The target is a YaeQ family protein.

Target sequence: MALRATIYKAELNVADTDRHYYGSHSLTVARHPSETDERMMVRLVAYALHAQEELAFTKGLSDTDEPDLWVKDLTGAVKLWIEVGQPEERRILRACGRAEEVIVYCYGGSASKIWWDGVKNKLERTRNLKIVNLPSDQSKALAQLAERTMRLNANISDGVVYFSADKGEVSIEPETWR

Starting minibinder: QQQEIAEAFLEKFKSQGMTRSEANEFNLLFQRLMREAYESKDDRSYRYLIRMFKQFFRAVRRRLKAQ

Modelled complex:
Amino acid sequence: MALRATIYKAELNVADTDRHYYGSHSLTVARHPSETDERMMVRLVAYALHAQEELAFTKGLSDTDEPDLWVKDLTGAVKLWIEVGQPEERRILRACGRAEEVIVYCYGGSASKIWWDGVKNKLERTRNLKIVNLPSDQSKALAQLAERTMRLNANISDGVVYFSADKGEVSIEPETWR
Amino acid sequence: QQQEIAEAFLEKFKSQGMTRSEANEFNLLFQRLMREAYESKDDRSYRYLIRMFKQFFRAVRRRLKAQ
């Protein structure tokens, strides 16, 4: 008996004045049975912040060798590797060796801080790693917007994401830890 | 002409507010105007549109904090 992912549909409109990017994306998002609504919605915020035609959701939690999102060039080389959550330092180090740039989006308040404090010294020599934290009150509010079919607007200015849906809206102020 | 429509939306929002449907229409129109100004290298229009966009954000943020 196999557990199946729940399929969500999102129409995501991005207006990013920091990157000068303006685009619309019709997305099919598979939520793994072990994945919360909060984690799924954090993946969508990460998508908006890095939106481009080549950005793709991967197999994620269904495949330990893949990130949550990536960008590959035409040769198959990984330009951008995005992890969501609190991955072990060994996994982050392997990603840094496989991709041009690695970004980890963490959330969960004190749990994410404890995780970061536990791994940051082991990652001190990495030169292509960025760690971004989403404040827990904001990621929890973001989770409340989840539904099976979503119309989403991500308006990005000065590092702040105004993320809106039919059910409501939230301001996301990402914190760069590294 | 589409810029004037965007200005009218912003004026309406400041005076009366918007429904979520109206806000969505505004976001889509504004996205198109900014993309067109940026791609055509119309720096004056682009900077003006960014200022309007930031006014909208500030107004939305104030409404969210008041709730």
């Amino acid at each position: 008996m196999a557990l199946r992912a729940t399929i969500y549909k999102a129409e995501l409109n991005v207006a990013d004045t920091d990157r000068h990017y303006y685009g619309s994306h019709s997305l099919t998002v598979a939520r793994h049975p072990s994945e919360t609504d909060e984690r799924m919605m954090v993946r969508l915020v990460a998508y908006a912040l890095h939106a481009q035609e080549e950005l793709a959701f991967t197999k994620g939690l269904s495949d330990t060798d893949e990130p949550d999102l990536w960008v590959k060039d035409l040769t198959g080389a990984v330009k951008l590797w995005i992890e969501v959550g609190q991955p072990e330092e060994r996994r982050i180090l392997r990603a840094c060796g496989r991709a041009e740039e690695v970004i980890v989006y963490c959330y969960g308040g004190s749990a994410s801080k404890i995780w970061w404090d536990g791994v940051k010294n082991k990652l001190e020599r990495t030169r292509n790693l960025k760690i971004v934290n989403l404040p827990s009150d904001q990621s929890k509010a973001l989770a409340q917007l989840a539904e099976r079919t979503m119309r989403l607007n991500a308006n990005i200015s000065d590092g702040v994401v105004y993320f809106s849906a039919d059910k409501g809206e939230v301001s996301i102020e990402p914190e760069t830890w590294r | 002409q589409q810029q004037e429509i965007a200005e009218a939306f912003l004026e309406k929002f400041k005076s009366q507010g918007m429904t979520r449907s109206e806000a969505n229409e505004f976001n889509l129109l504004f996205q198109r105007l900014m993309r067109e100004a940026y791609e055509s290298k119309d720096d004056r229009s682009y900077r003006y549109l960014i200022r309007m966009f930031k006014q909208f954000f500030r107004a939305v943020r104030r409404r969210l904090k008041a709730q």

All structures and the effects of all edits are computed predictions, not measurements.

## Design 1: Lys54 and Val60

Problem: What do Lys54→His and Val60→Gln, both in the binder's helix 3, do to the starting design?

Solution: They are predicted to be helpful, and become the running best. His54 trades lysine's salt bridge with target Asp158 for a hydrogen bond to Ser157. Val60 had no lasting contact, whereas Gln60 hydrogen-bonds to target Asn155 and rests against Tyr162. Its longer, polar side chain plausibly suits these exposed strands, though neither edit is tested alone.

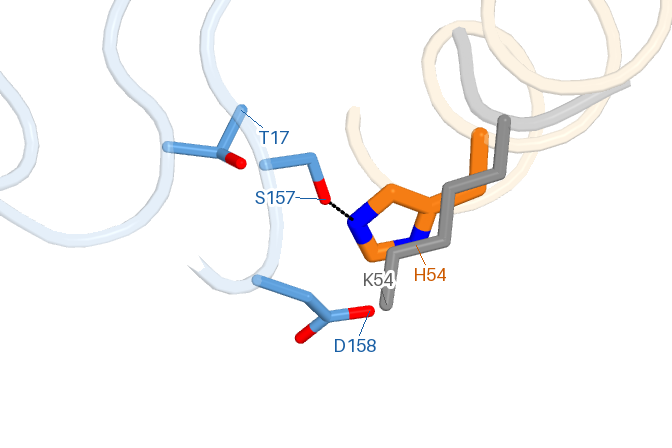
Lys54→His near target Thr17, Ser157 and Asp158, with the old side chain gray, the new one orange and target residues blue. Each close-up shows one of several predicted models, with close polar atoms joined by dashes; only those that persist from model to model count as bonds in the text.

## Design 2: Ile5 and Leu64

Problem: How do Ile5→Glu in helix 1 and Leu64→Ala in helix 3 fare?

Solution: They are predicted to be harmless, and the running best stands. Neither residue at position 5 engages the target. Alanine loses leucine's contact with target Ser171 but keeps Tyr162, Glu169 and Val170. New salt bridges from binder Arg63 and Lys65 may compensate.

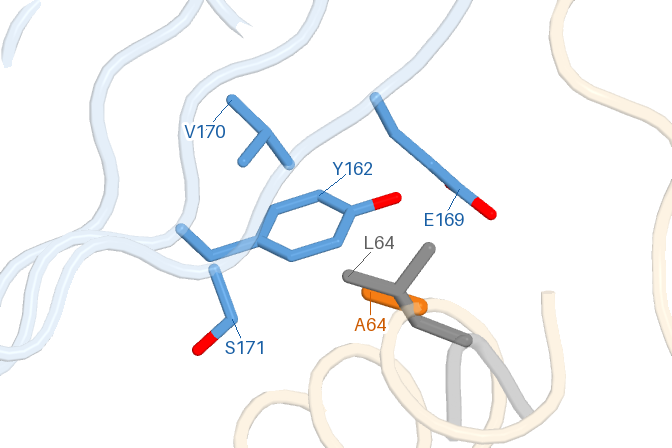
Leu64→Ala beside target Tyr162, Glu169, Val170 and Ser171.

## Design 3: Arg20 and Ile50

Problem: What follows from Arg20→Lys in helix 2 with Ile50→Val in helix 3?

Solution: The pair ranks worse and is dropped. Lys20 keeps the salt bridge to target Glu169, exchanging contact with Asp166 for a hydrogen bond to Ala165's backbone. Val50 still touches target Thr17. These modest shifts do not explain the decline.

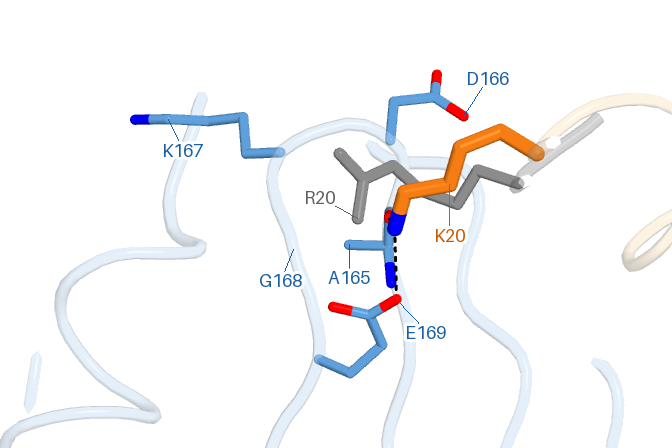
Arg20→Lys beside target Ala165, Asp166 and Glu169.

## Design 4: Asn27, Met34, Arg35 and Lys65

Problem: What happens with Asn27→Ser, Met34→Phe and Arg35→Val in helix 2, plus Lys65→Tyr in helix 3?

Solution: This design is predicted to bind far more weakly. The shorter Ser27 keeps its hydrogen bond to target Asn155 but loses Asn153, as does binder Asn24. Phe34 and Val35 still meet target Tyr22, and new contacts join Phe34 to Thr17 and Tyr65 to Glu173. Losing Asn153 may contribute, but no edit is isolated.

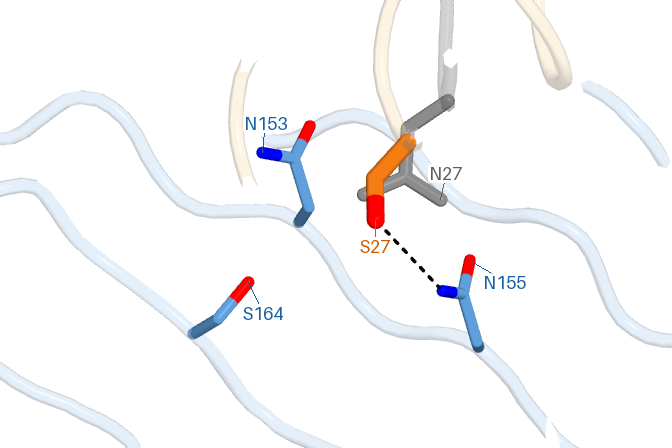
Asn27→Ser near target Asn153, Asn155 and Ser164.

## Design 5: Ala23 and Leu64

Problem: Does Ala23→Gln in helix 2, paired with Leu64→Ala, matter?

Solution: The ranking hardly moves, so neither is kept. Gln23 just grazes target Tyr162, while Ala64 retains only faint contact with Tyr162 and Glu169. Leucine's bulk seems dispensable here.

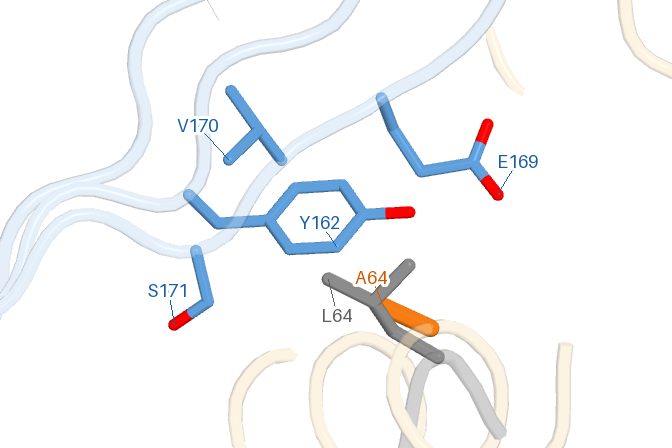
Leu64→Ala with target Tyr162, Glu169, Val170 and Ser171.

## Design 6: Tyr46 and Gln60

Problem: What is the effect of Tyr46→Glu and Gln60→Phe in helix 3?

Solution: They are expected to hurt badly. The binder cannot be placed reliably, so its new contacts are unknown. Tyr46 had lain against target His20 and Tyr22, hydrogen-bonding to both. Glutamate lacks that ring, and phenylalanine cannot reproduce Gln60's hydrogen bond to target Asn155.

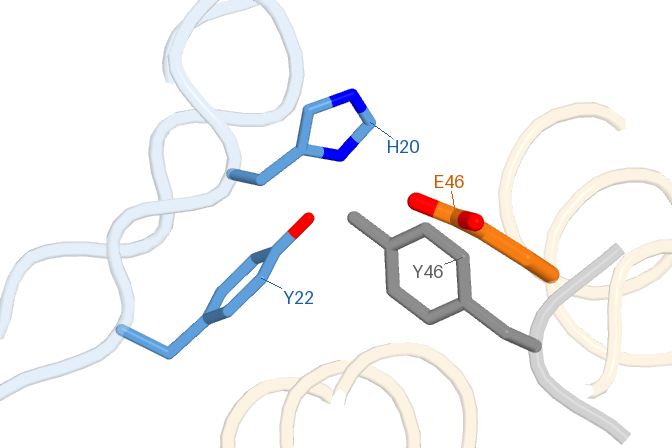
Tyr46→Glu with target His20 and Tyr22.

## Design 7: Tyr38 and Tyr46

Problem: How does the binder respond to Tyr38→Glu in helix 2 with Tyr46→Phe?

Solution: It ranks far worse, and its position on the target is uncertain. Both tyrosines had touched target His20. One edit removes a ring and the other a hydrogen-bonding hydroxyl, and either loss could be responsible.

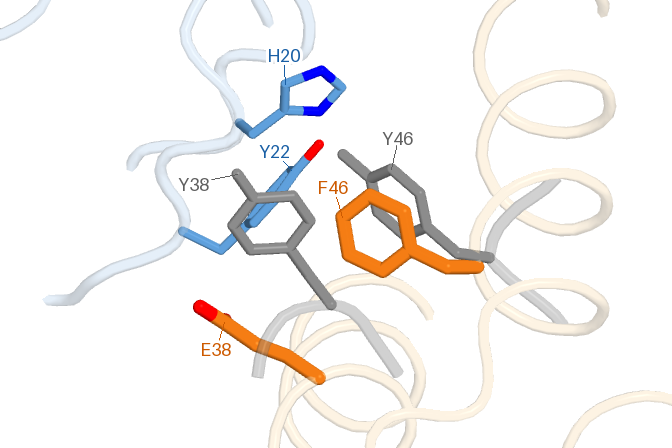
Tyr46→Phe and Tyr38→Glu with target His20 and Tyr22.

## Design 8: Tyr46, Ile50, Phe57 and Gln60

Problem: What comes of Tyr46→Lys, Ile50→Met, Phe57→Trp and Gln60→Ser, all along helix 3?

Solution: The design severely underperforms in silico, with no dependable binding arrangement. Phe57 had covered target Asn155, Ile156, Ser157, Val160 and Tyr162. Tryptophan may crowd that site, serine may fall short of Asn155, and Tyr46's ring is gone, so the blame cannot be divided.

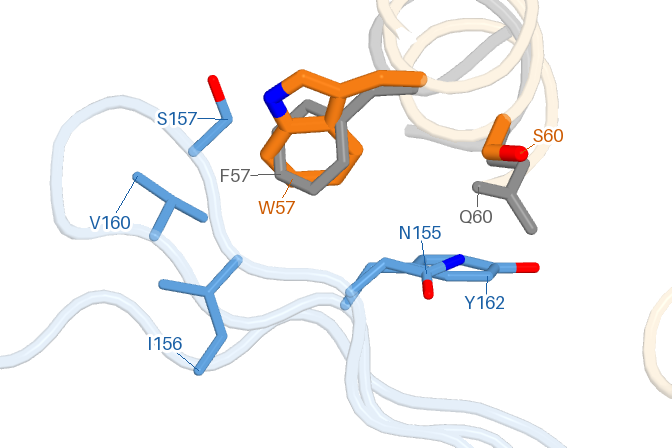
Phe57→Trp and Gln60→Ser near target Asn155, Ser157, Val160 and Tyr162.

## Design 9: Phe56

Problem: What does Phe56→Gln in helix 3 do alone?

Solution: It is predicted to be harmful. Phe56 only brushed target Asn155, and glutamine makes no lasting contact. Hydrogen bonds from binder Gln60 to Asn155 and from Arg61 to Ser171 also vanish, suggesting that the ring helps position its neighbours.

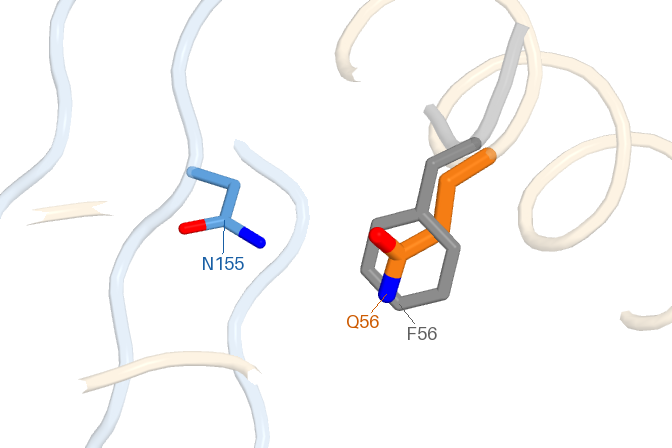
Phe56→Gln near target Asn155.

## Design 10: Asn27 and Phe53

Problem: How do Asn27→Thr in helix 2 and Phe53→Trp in helix 3 compare with the running best?

Solution: Predicted binding is much weaker. Thr27 loses contact with target Asn153 and the hydrogen bond to Asn155. Trp53 keeps Asn155 but leaves Ala15 and Thr17, perhaps because the larger ring fits poorly. Binder Gln60 loses its bond to Asn155 too.

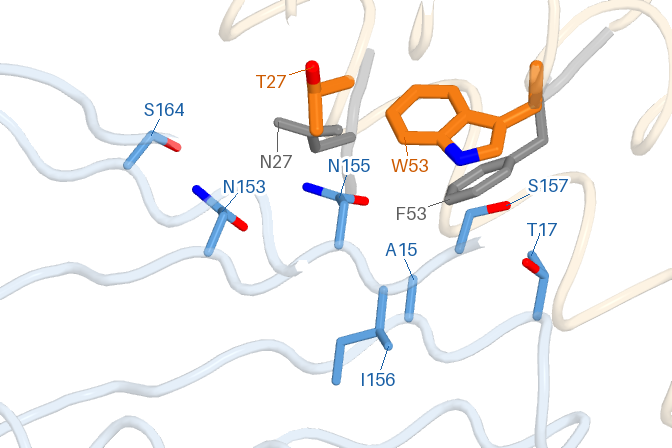
Phe53→Trp and Asn27→Thr near target Ala15, Thr17, Asn153 and Asn155.

## Design 11: Phe53 and Gln60

Problem: What about Phe53→Tyr with Gln60→Glu?

Solution: Together they rank far worse. Tyr53 gains a hydrogen bond to target Asn155 but loses Ala15. Glu60 stays against Tyr162 without bonding to Asn155. Glutamate lacks glutamine's hydrogen-bond donor and brings negative charge toward target Glu169, either of which may count against it.

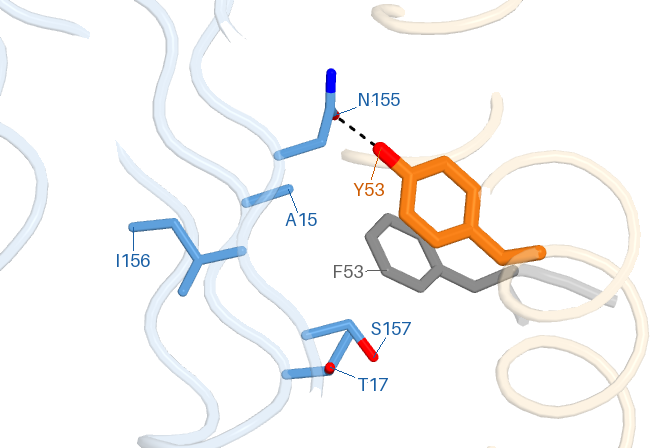
Phe53→Tyr near target Ala15, Thr17 and Asn155.

## Design 12: Gln67

Problem: Does Gln67→Tyr, at the binder's C-terminus, make a difference?

Solution: It is predicted to be neutral and is not kept. Glutamine only skimmed target Glu169, and tyrosine finds no stable partner, as suits a position on the fringe.

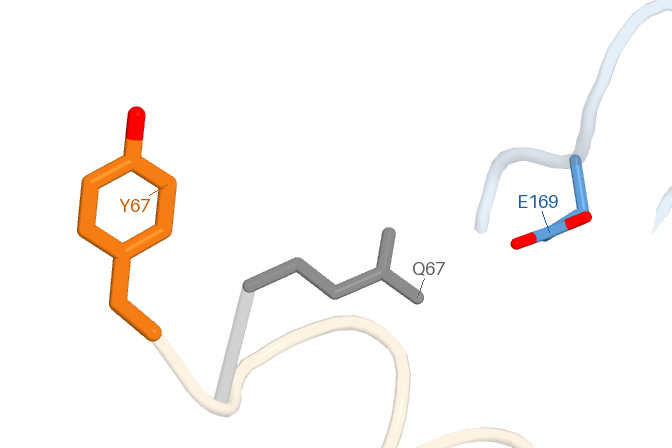
Gln67→Tyr near target Glu169.

## Design 13: Arg20, Arg35, Tyr46 and Phe57

Problem: How do Arg20→Lys, Arg35→Lys, Tyr46→Glu and Phe57→Met work together?

Solution: They are expected to hurt greatly. Glu46 hydrogen-bonds to target His20 but abandons Tyr22, and Met57 keeps only Tyr162 from phenylalanine's broad footprint. Lys20 shifts from target Asp166 and Glu169 to Lys167, while Lys35 stays on Tyr22. Losing two aromatic rings is a plausible cause.

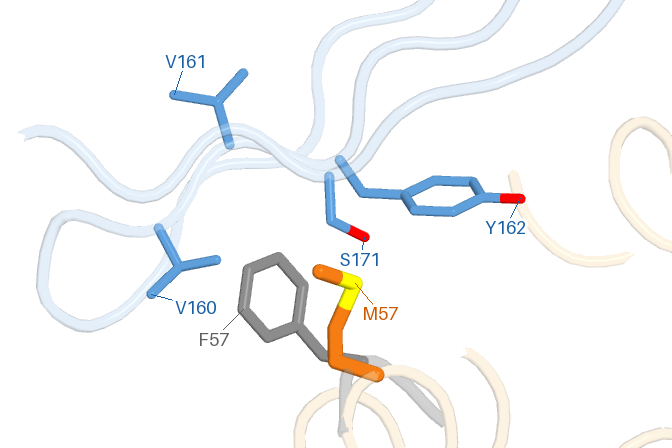
Phe57→Met near target Val160, Tyr162 and Ser171, with the old binder laid onto the new pose.

## Design 14: Phe53, His54, Gln60 and Arg61

Problem: What results from Phe53→Thr, His54→Gln, Gln60→Glu and Arg61→Val in helix 3?

Solution: This combination underperforms in silico. Thr53 loses touch with the target, although Gln54 preserves the hydrogen bond to Ser157. Glu60 sits near the like-charged target Glu169. Val61 touches Tyr162 but cannot replace arginine's hydrogen bond to Ser171 or salt bridge with Glu173. Several losses probably combine.

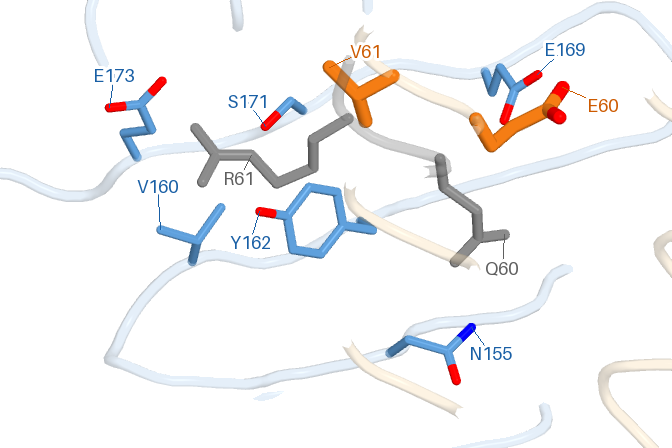
Arg61→Val and Gln60→Glu near target Asn155, Tyr162, Glu169, Ser171 and Glu173.

## Design 15: Ile50, Phe57, Leu64 and Gln67

Problem: Where do Ile50→Pro, Phe57→Trp, Leu64→Val and Gln67→Met lead?

Solution: The design ranks far worse, and no trustworthy complex emerges. Proline may disrupt helix 3 where it meets target Thr17, and tryptophan may again crowd Phe57's site. Earlier edits at positions 64 and 67 were tolerated, making those less likely causes.

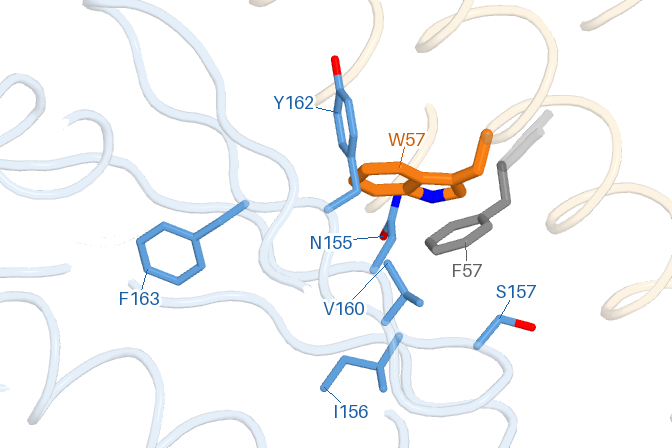
Phe57→Trp near target Asn155, Ser157, Val160 and Tyr162, with the variant laid onto the earlier design's pose.

## Design 16: Met34

Problem: What does Met34→Leu in helix 2 do alone?

Solution: It is predicted to bind more tightly and becomes the running best. Both side chains lie against target Tyr22, so the contacts do not explain the gain. Leucine is less flexible and may settle against the ring at lower cost.

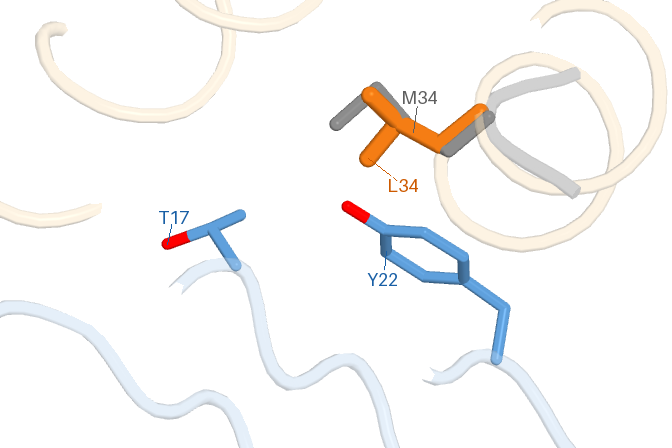
Met34→Leu beside target Thr17 and Tyr22.

## Design 17: Arg20, Ile50, Ala59 and Arg63

Problem: How do Arg20→Lys and Ile50→Val fare alongside Ala59→Leu and Arg63→Tyr in helix 3?

Solution: The design outperforms the running best in silico and replaces it. Lys20 keeps target Asp166 and Glu169 while adding a hydrogen bond to Ala165's backbone, and Val50 stays on Thr17. Binder Gln31 and His54 gain hydrogen bonds to Val14 and Thr17, respectively, while bonds to Asn153 are lost.

Positions 59 and 63 make no lasting target contact before or after. Since the first two edits ranked worse in design 3, the difference may arise indirectly from Leu59, Tyr63 or the inherited Leu34.

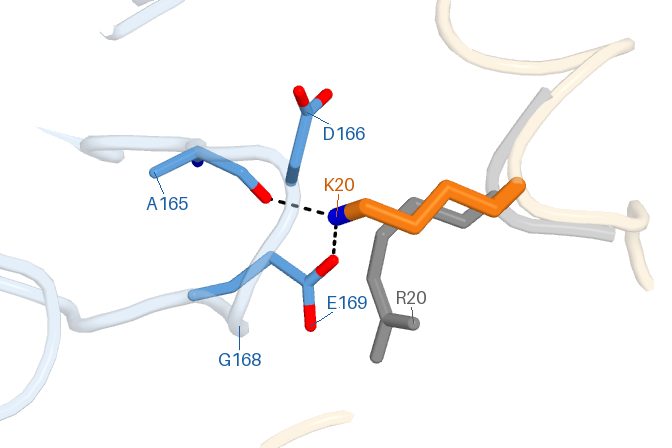
Arg20→Lys with target Ala165, Asp166 and Glu169.

## Design 18: Gln31 and Leu64

Problem: What happens when Gln31→Val in helix 2 accompanies Leu64→Ala?

Solution: The pair is predicted to be harmful and is dropped. Gln31 had hydrogen-bonded to the backbone of target Val14 and Gly23, which valine's nonpolar side chain cannot do. Ala64 retains only Tyr162. Because alanine was tolerated there twice, losing Gln31 is the likelier cause.

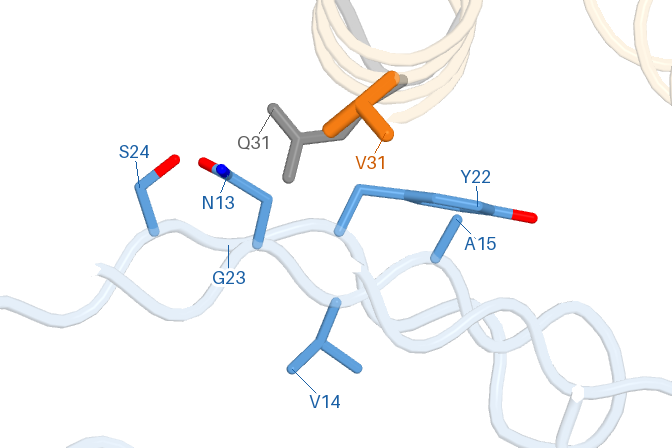
Gln31→Val near target Val14, Ala15, Tyr22 and Gly23.

## What the target wants

Design 17 is the overall best, ranking far better than the start with a confidently predicted interface. It carries Arg20→Lys, Met34→Leu, Ile50→Val, Lys54→His, Ala59→Leu, Val60→Gln and Arg63→Tyr.

Final sequence: QQQEIAEAFLEKFKSQGMTKSEANEFNLLFQRLLREAYESKDDRSYRYLVRMFHQFFRLQRRYLKAQ

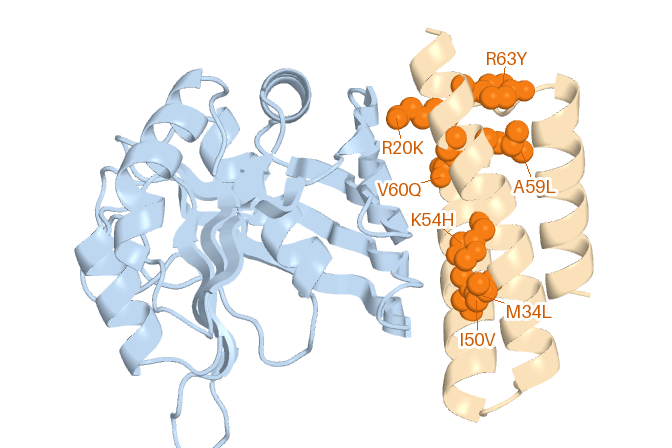
The final complex, with the target pale blue, the binder pale orange and side chains that differ from the start as orange spheres.

The predictions favor binder helices 2 and 3 lying across the target's strands. Around target His20 and Tyr22, they favor tyrosines at binder positions 38 and 46 and leucine at 34. Phenylalanines at 53 and 57 cover the stretch from target Ala15 and Thr17 across to Tyr162, apparently supported by Phe56.

Around these, the favored binder residues are neutral hydrogen-bonders: Asn27 and Gln60 for target Asn155, Gln31 for exposed backbone, and His54 for Thr17 and Ser157. Positive charges at binder positions 20 and 61 complement target Glu169 and Glu173. Positions 5, 23, 64 and 67 appear tolerant.

The predictions discourage replacing Tyr46 or Phe56, resizing the rings at 53 and 57, putting an acid at 60, removing Gln31's amide and placing proline in helix 3. Most of these cautions come from combined edits, so their individual costs remain uncertain.